Engineer: The target is bacterial NADH-quinone oxidoreductase subunit C: MGTRYLSGLELAHRISQRLPEAVVDANPEWVEVRPDDLVEVCRFLRDDEETDFKFLSCLTAVDRLDHFEVVYHLQSFRLNQLGVLKVKVWDREEPEVPSVTSVWLGADLQEREAYDLMGIRFRGHPDLRRLFLWEGFPGHPLRKDWLAMPGQRMPGLQRFPGEPGEPDTGRG

The starting nanobody, numbered sequentially, is: QVQLVESGGGLVQAGGSLRLSCAASGSISNFIAMGWYRQAPGKQRELVAAINKLDFIKYADSVKGRFTLSRDNAKNTVYLQMNSLKPEDTAVYYCNVVGRPRYWGQGTQVTVSS

Co-folded model of the target and the binder:
């Protein structure tokens, strides 16, 4: 039997039955929850027999200019299903979400990657430090506003891994 | 800023009914959920009932079957119909709107006498 995505609307339905205050928005592709409820939602989705998301297959961070998104791709091998959960972070100066390392051990390095490249802090992470870039590297290069700061690009330097390219203009 | 106007509290005999209402005004276009919490003297504030934008409702176990939460989307108002009231329902009831941030009403006293 093939692997399927559990709709974000079905996820919202299941989460809302237990935690109606947690669900911000949903569509067929994903469910969005409040950061304050993230860990409790993740534990529910991991432990509930009908979702059984024992595995965090991918954690990504996205810069939407006025906020960040952290997107969690969840997998149940027992049920052969996938799900997508996200949170939005509106404070660009001190962006923070709870760490989900208490739910999935596999979140450790993925949260460090998001911290390193986007500067999103993960409250409760056991060892939150840069993963790819050195500790003195100026700022967080995947942020869309990184190049607006003085001295962020020096002539003649090769581009670092994760360094932002051209700003995303006109593509939404 | 969101302003919450609560009404409907008071004193009632055990077995009686009350209907609380909470109208939200101001900028609430991004609300997540609305509902009621309560706090009895010496206890922590606890959820009574909440409804989200998808119309899912959760009740505290202690009030299931006795309380009914409903919403009027056109007026941004929630109602809590409280039937078969018991003395242990005595508390200050707070309207709550979950959004960015969470908003609280001033509270309305509900007292259930035996």
């Amino acid at each position: 039997m093939g692997t399927r995505y559990l709709s974000g609307l079905e996820l919202a339905h299941r989460i809302s039955q237990r935690l109606p205050e947690a669900v911000v928005d949903a569509n067929p592709e994903w469910v969005e929850v409040r950061p304050d409820d993230l860990v409790e939602v993740c534990r529910f989705l991991r432990d509930d027999e009908e979702t059984d998301f024992k595995f965090l297959s991918c954690l990504t961070a996205v810069d939407r200019l006025d906020h960040f998104e952290v997107v969690y791709h969840l997998q149940s091998f027992r049920l052969n299903q996938l799900g997508v959960l996200k949170v939005k972070v509106w404070d660009r100066e001190e962006p923070e979400v709870p760490s989900v390392t208490s739910v999935w051990l596999g979140a450790d390095l993925q949260e460090r990657e998001a911290y390193d490249l986007m500067g999103i802090r993960f409250r409760g992470h056991p060892d939150l430090r840069r993963l790819f870039l050195w500790e003195g590297f100026p700022g967080h290069p995947l942020r869309k506003d990184w190049l607006a700061m003085p001295g962020q690009r020096m002539p003649g330097l090769q581009r670092f891994p994760g360094e932002p390219g051209e700003p995303d203009t006109g593509r939404g | 800023q969101v302003q919450l106007v609560e009404s409907g509290g008071g004193l009632v005999q055990a077995g009686g009914s009350l209907r609380l209402s909470c109208a939200a005004s101001g900028s609430i276009s991004n609300f997540i959920a609305m509902g009621w919490y309560r706090q009895a003297p010496g206890k922590q504030r606890e959820l009574v009932a909440a409804i989200n934008k998808l119309d899912f409702i959760k009740y505290a176990d202690s009030v299931k079957g006795r309380f009914t939460l409903s919403r009027d989307n056109a007026k941004n108002t929630v109602y809590l119909q409280m039937n078969s009231l018991k003395p242990e329902d005595t508390a200050v009831y707070y309207c709550n709107v979950v959004g960015r941030p969470r908003y609280w009403g001033q509270g309305t006293q509900v007292t259930v006498s035996s």

Analyst: Nothing here is measured; all structures and binding effects are model predictions.

Engineer: Does mutating the binder's Ala33 to Asn and Asn52 to Gln gain or lose predicted affinity?

Analyst: It loses a great deal of predicted affinity, with no reliable pose. In the starting design, our reference, Ala33 in CDR1 rests against target Glu21. Asn52 in CDR2 hydrogen-bonds to target Ser16 and the Pro20 backbone. Both replacements are larger, so either might crowd this patch.

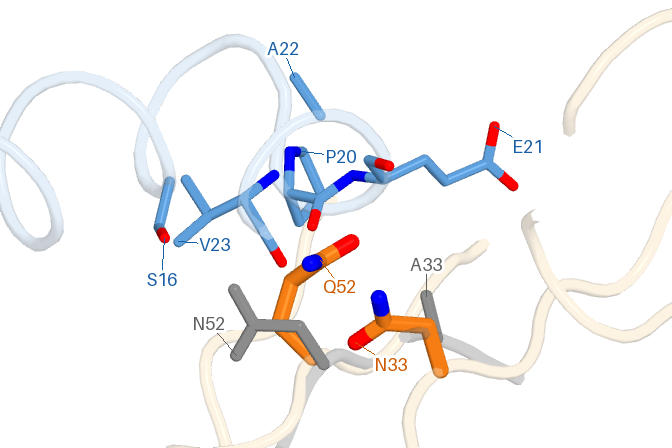
Ala33 to Asn and Asn52 to Gln near target Ser16, Pro20 and Glu21, with old side chains gray, new ones orange and the target blue. Here and below, any dashes link polar atoms that lie close in one sampled model; the discussion ignores those that don't recur across predictions.

Engineer: With Ile32 to Val and Met34 to Ser, does the binder hold on differently?

Analyst: Yes, it is predicted to hold on better, and this becomes the reference. Val32 in CDR1 keeps isoleucine's contacts with target Val24 and Arg34 and adds Glu21, perhaps because the shorter side chain lets the loop settle closer. Binder position 34 makes no lasting contact either way, though it could contribute indirectly.

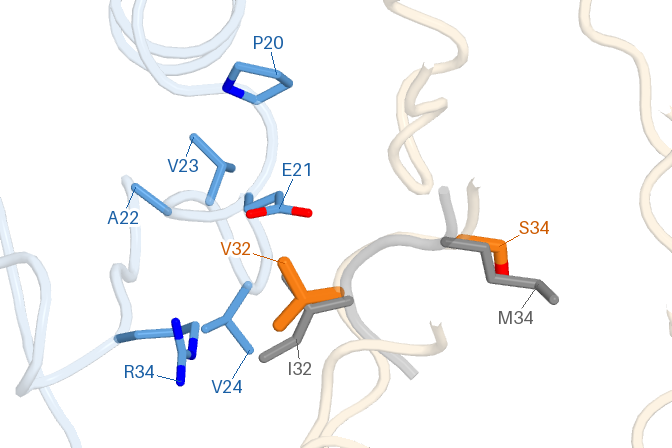
Ile32 to Val and Met34 to Ser, with target Glu21, Val24 and Arg34.

Engineer: Is binding lost with Asn30 to Ser and Gly99 to Asn?

Analyst: No, predicted binding is roughly preserved, and the reference stays. Asn30 in CDR1 only grazes the target, and serine makes no stable contact. Position 99 in CDR3 brushes target Arg34 before and after. Val32 loses target Glu21 and binder Lys53 loses its hydrogen bond to the target's Val24 backbone, at little apparent cost.

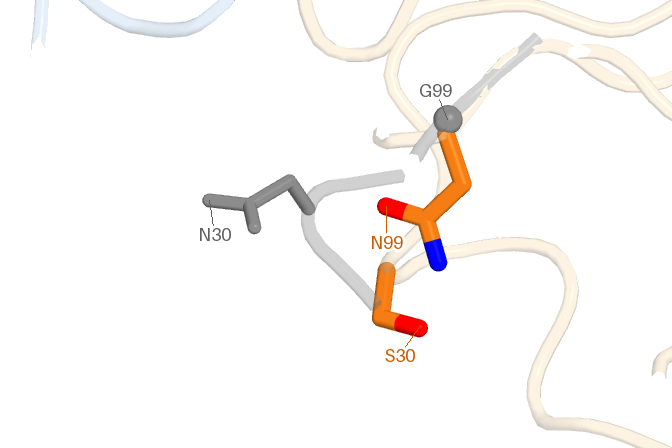
Asn30 to Ser and Gly99 to Asn, with no target residue near enough to draw.

Engineer: Is Val32 to Phe with Phe56 to Glu an improvement?

Analyst: No, the model sees a large step backward and cannot place the binder confidently. A ring may be too bulky for Val32's spot. Phe56 in CDR2 lies against His13, Ser16 and Gln17 on a target helix, where glutamate would swap a broad nonpolar face for a charge. Either could be responsible.

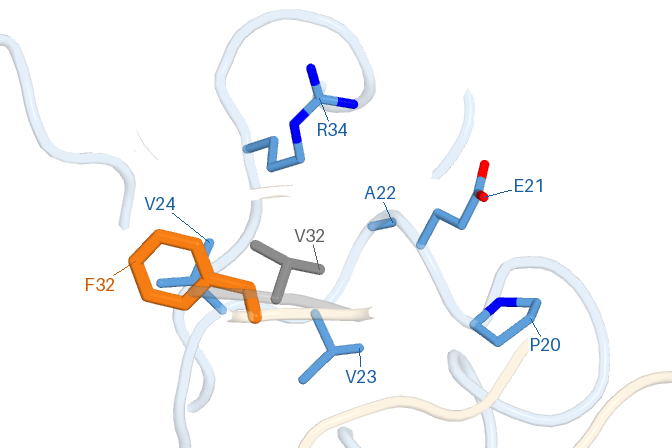
Val32 to Phe beside target Glu21, Val24 and Arg34.

Engineer: Which way does affinity move with Ala50 to Gln and Lys58 to Arg?

Analyst: Predicted affinity falls sharply. Lys58 in CDR2 hydrogen-bonds to the target's Arg18 backbone and leans on Pro20, whereas arginine bonds to Ser16 instead. Gln50, also in CDR2, only skims the target, and binder Ala33 and Val98 both lose target Glu21. The larger side chains seem to shift the binder despite the conserved charge.

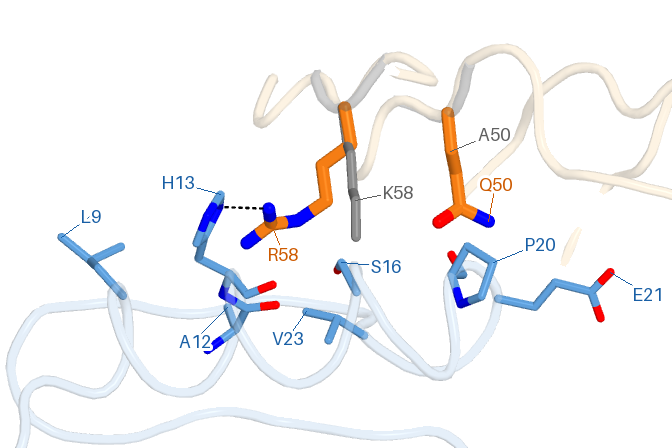
Ala50 to Gln and Lys58 to Arg near target Ser16, Pro20 and Glu21.

Engineer: What is predicted for Leu54 to Lys with Arg102 to Lys?

Analyst: Decline. It is steep, and no dependable pose emerges. Leu54 in CDR2 touches target Ala12, a nonpolar contact that probably suits lysine poorly. Arg102 in CDR3 forms a salt bridge with target Glu21, and lysine keeps the charge but may lack the reach or geometry.

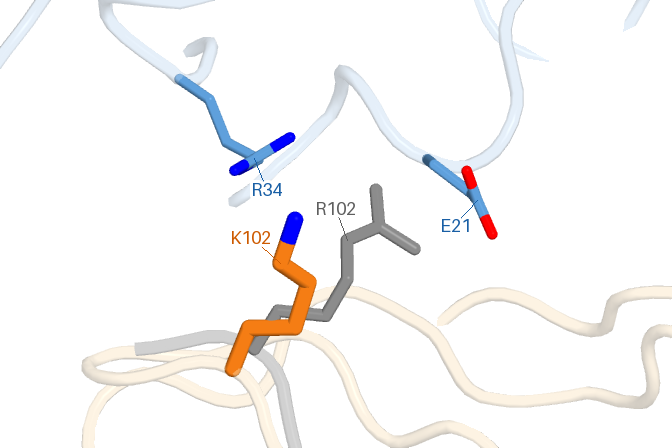
Arg102 to Lys with target Glu21 and Arg34.

Engineer: Does Asn30 to Ser with Leu54 to Phe gain or lose affinity?

Analyst: It gains predicted affinity and becomes the reference. Leucine reaches only target Ala12, while the phenylalanine ring also covers Val23 and Asp25. Ser30 merely grazes target Val24, so the wider packing is the likelier cause, though neither mutation is tested alone.

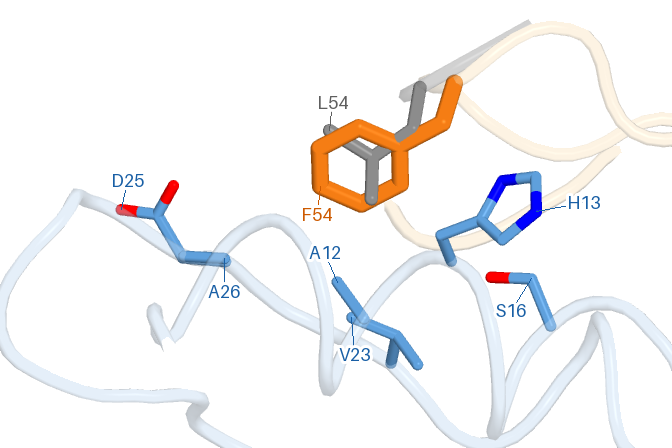
Leu54 to Phe among target Ala12, Val23 and Asp25.

Engineer: Do Phe54 to Ala and Val98 to Ile change the binder's hold?

Analyst: Yes, its predicted hold is far weaker, with no trustworthy pose. Alanine's methyl group is unlikely to span what the ring covers. Val98 in CDR3 sits against target Glu21 and Arg34, where isoleucine adds a carbon. This variant alone cannot separate the two effects.

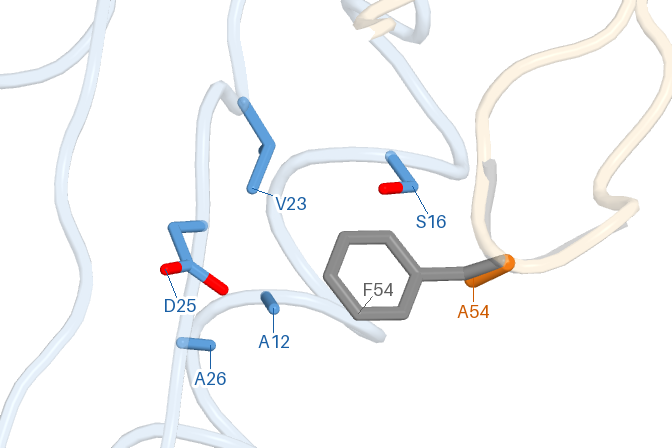
Phe54 to Ala near target Ala12, Val23 and Asp25.

Engineer: Is binding lost with Phe56 to Thr and Lys58 to Arg?

Analyst: Yes, predicted binding declines heavily, and the pose is uncertain. Threonine offers much less surface to the target helix, and arginine may again forfeit Lys58's backbone hydrogen bond. Both variants with Arg58 fare badly, but each carries another mutation.

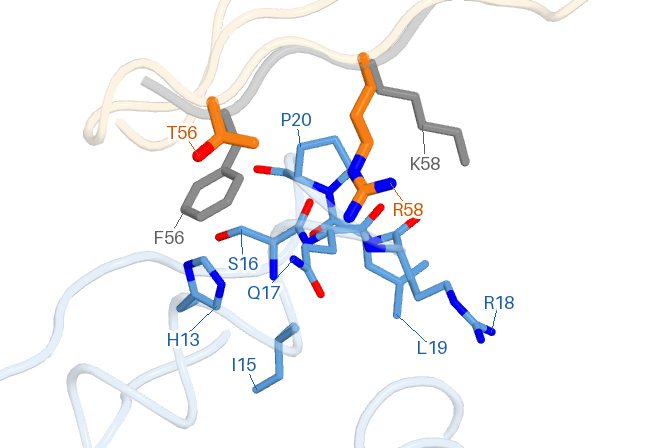
Phe56 to Thr and Lys58 to Arg along target His13, Ser16, Arg18 and Pro20.

Engineer: Does Phe54 to Ile with Gly99 to Arg improve on the reference?

Analyst: No, it is a predicted step backward. Ile54 keeps target Ala12 but loses Val23 and Asp25, suggesting that nonpolar character without the ring's reach is not enough. Arg99 only brushes target Arg34. Binder Lys58 gains a hydrogen bond to the target's Gln17 backbone, but Val32 and Asn52 lose some packing.

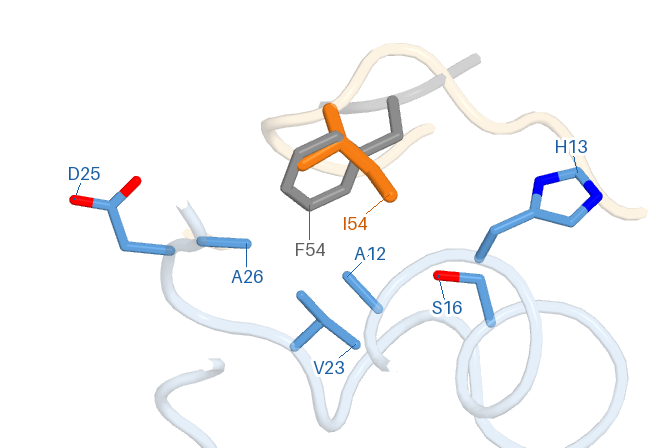
Phe54 to Ile beside target Ala12, Val23 and Asp25.

Engineer: What happens to affinity with Asn52 to Leu and Phe56 to Tyr?

Analyst: Predicted affinity drops a long way, and the model finds no convincing placement. Leucine resembles asparagine in size, but its side chain cannot hydrogen-bond to target Ser16 or Pro20. Tyrosine keeps the ring but adds a hydroxyl that needs room. Their separate costs are unknown.

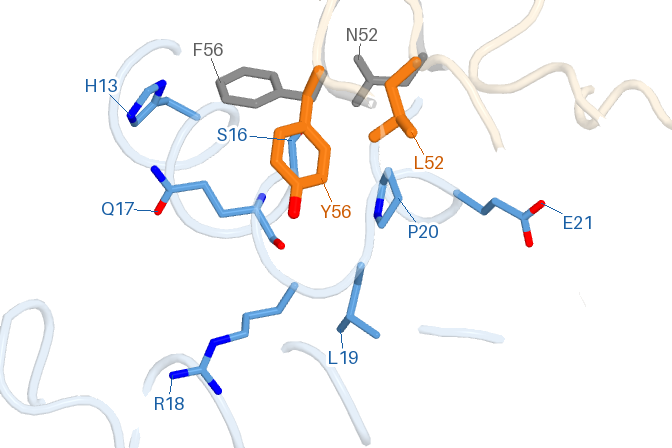
Asn52 to Leu and Phe56 to Tyr near target His13, Ser16 and Pro20.

Engineer: What is expected from Phe54 to Tyr with Arg100 to Trp?

Analyst: Decline. The predicted loss is large and leaves no clear pose. The added hydroxyl may fit poorly among target Ala12, Val23 and Asp25. Arg100 in CDR3 lies against target Trp90, and a rigid indole may not reproduce that flexible, charged contact.

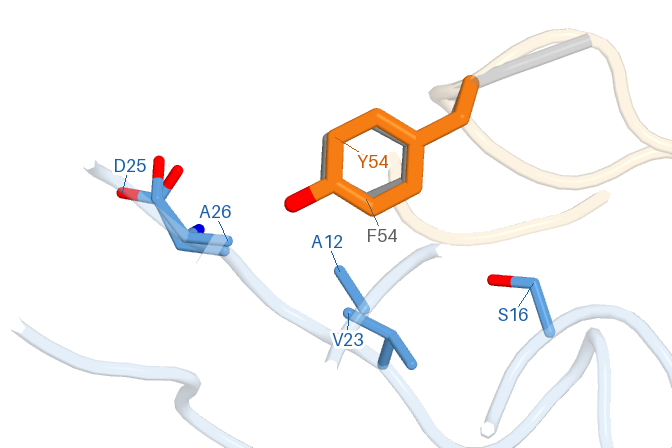
Phe54 to Tyr near target Ala12, Val23 and Asp25.

Engineer: Does Asn52 to Gln with Val98 to Met gain or lose affinity?

Analyst: It loses much of its predicted affinity and has no credible pose. Glutamine keeps the amide but extends it by a carbon, possibly overshooting target Ser16 and Pro20. Methionine could also crowd target Glu21 and Arg34.

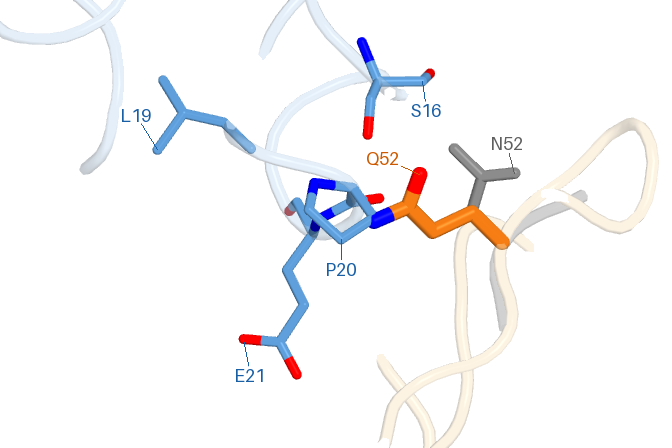
Asn52 to Gln with target Ser16, Pro20 and Glu21.

Engineer: With Asn52 to Phe and Phe54 to Tyr, is the hold any different?

Analyst: Yes, the modelled hold is much poorer, with no settled pose. Phe52 puts a bulky ring where an amide makes hydrogen bonds, and Tyr54 again adds a hydroxyl at a packing site. Every replacement of Asn52 fares badly, which suggests both its length and polarity matter, although none is tested singly.

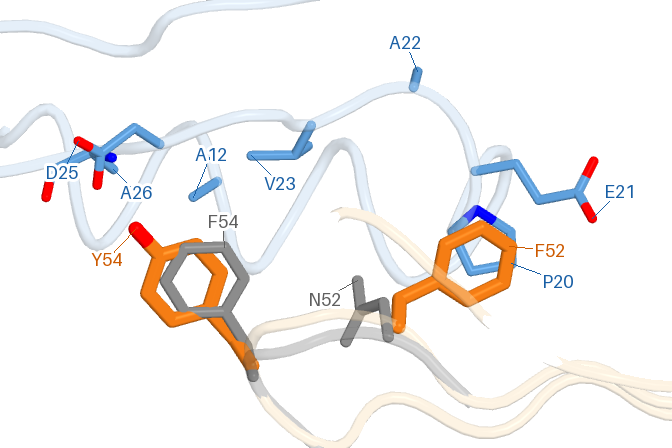
Asn52 to Phe and Phe54 to Tyr near target Ala12, Pro20 and Val23.

Engineer: Is binding lost with Phe31 to Ser and Val98 to Ile?

Analyst: No, predicted binding is about the same, and the reference stays. Phe31 in CDR1 only skims target Val24, and serine makes no lasting contact. Ile98 keeps target Glu21 and Arg34, though Val32 loses Glu21 and Val23. Isoleucine thus seems tolerated, which points to Phe54 to Ala as the main cause of that earlier loss.

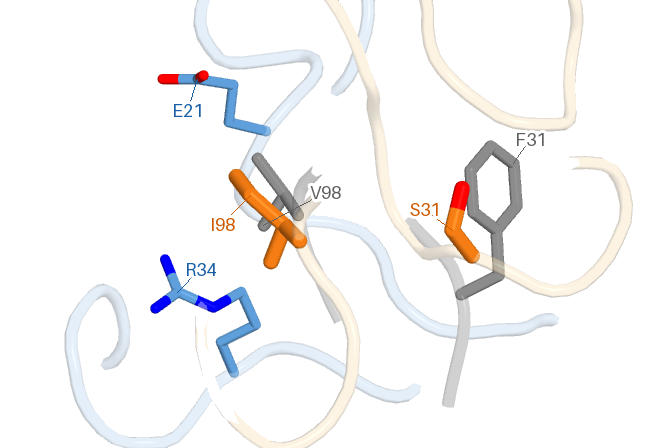
Phe31 to Ser and Val98 to Ile, with target Glu21 and Arg34.

Engineer: Which design is best overall?

Analyst: The one carrying Asn30 to Ser, Ile32 to Val, Met34 to Ser and Leu54 to Phe. It is predicted to bind far better than the start, with moderate confidence in its interface: QVQLVESGGGLVQAGGSLRLSCAASGSISSFVASGWYRQAPGKQRELVAAINKFDFIKYADSVKGRFTLSRDNAKNTVYLQMNSLKPEDTAVYYCNVVGRPRYWGQGTQVTVSS

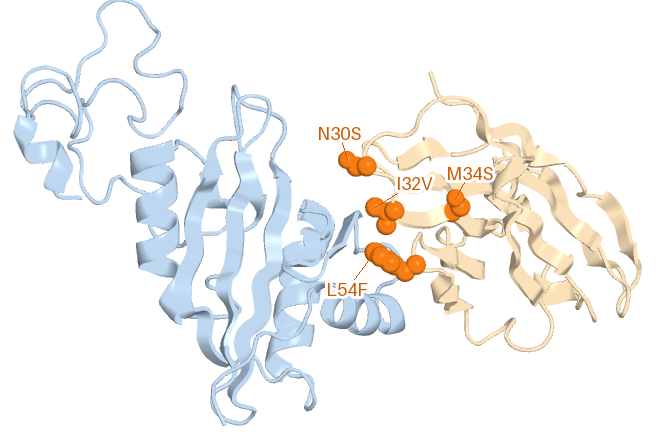
The final complex, target pale blue and binder pale orange, with mutated side chains as orange spheres.

Engineer: What does this target want from a binder?

Analyst: The predictions favor a CDR2 with phenylalanine at 54 over target Ala12, Val23 and Asp25, and another at 56 against the helix. Asn52, Lys53 and Lys58 supply hydrogen bonds, mostly to target backbone.

Around target Glu21, they favor compact binder residues, namely Val32, Ala33, Ala50 and valine or isoleucine at 98, with a hydrogen bond from framework Tyr37 and a salt bridge from Arg102. Binder Arg100 covers target Trp90, while binder positions 30, 31 and 99 contribute little contact.

With the caveat that all mutations come in pairs, the predictions argue against replacing Asn52 or either CDR2 phenylalanine, adding much bulk near target Glu21, and treating lysine and arginine as interchangeable.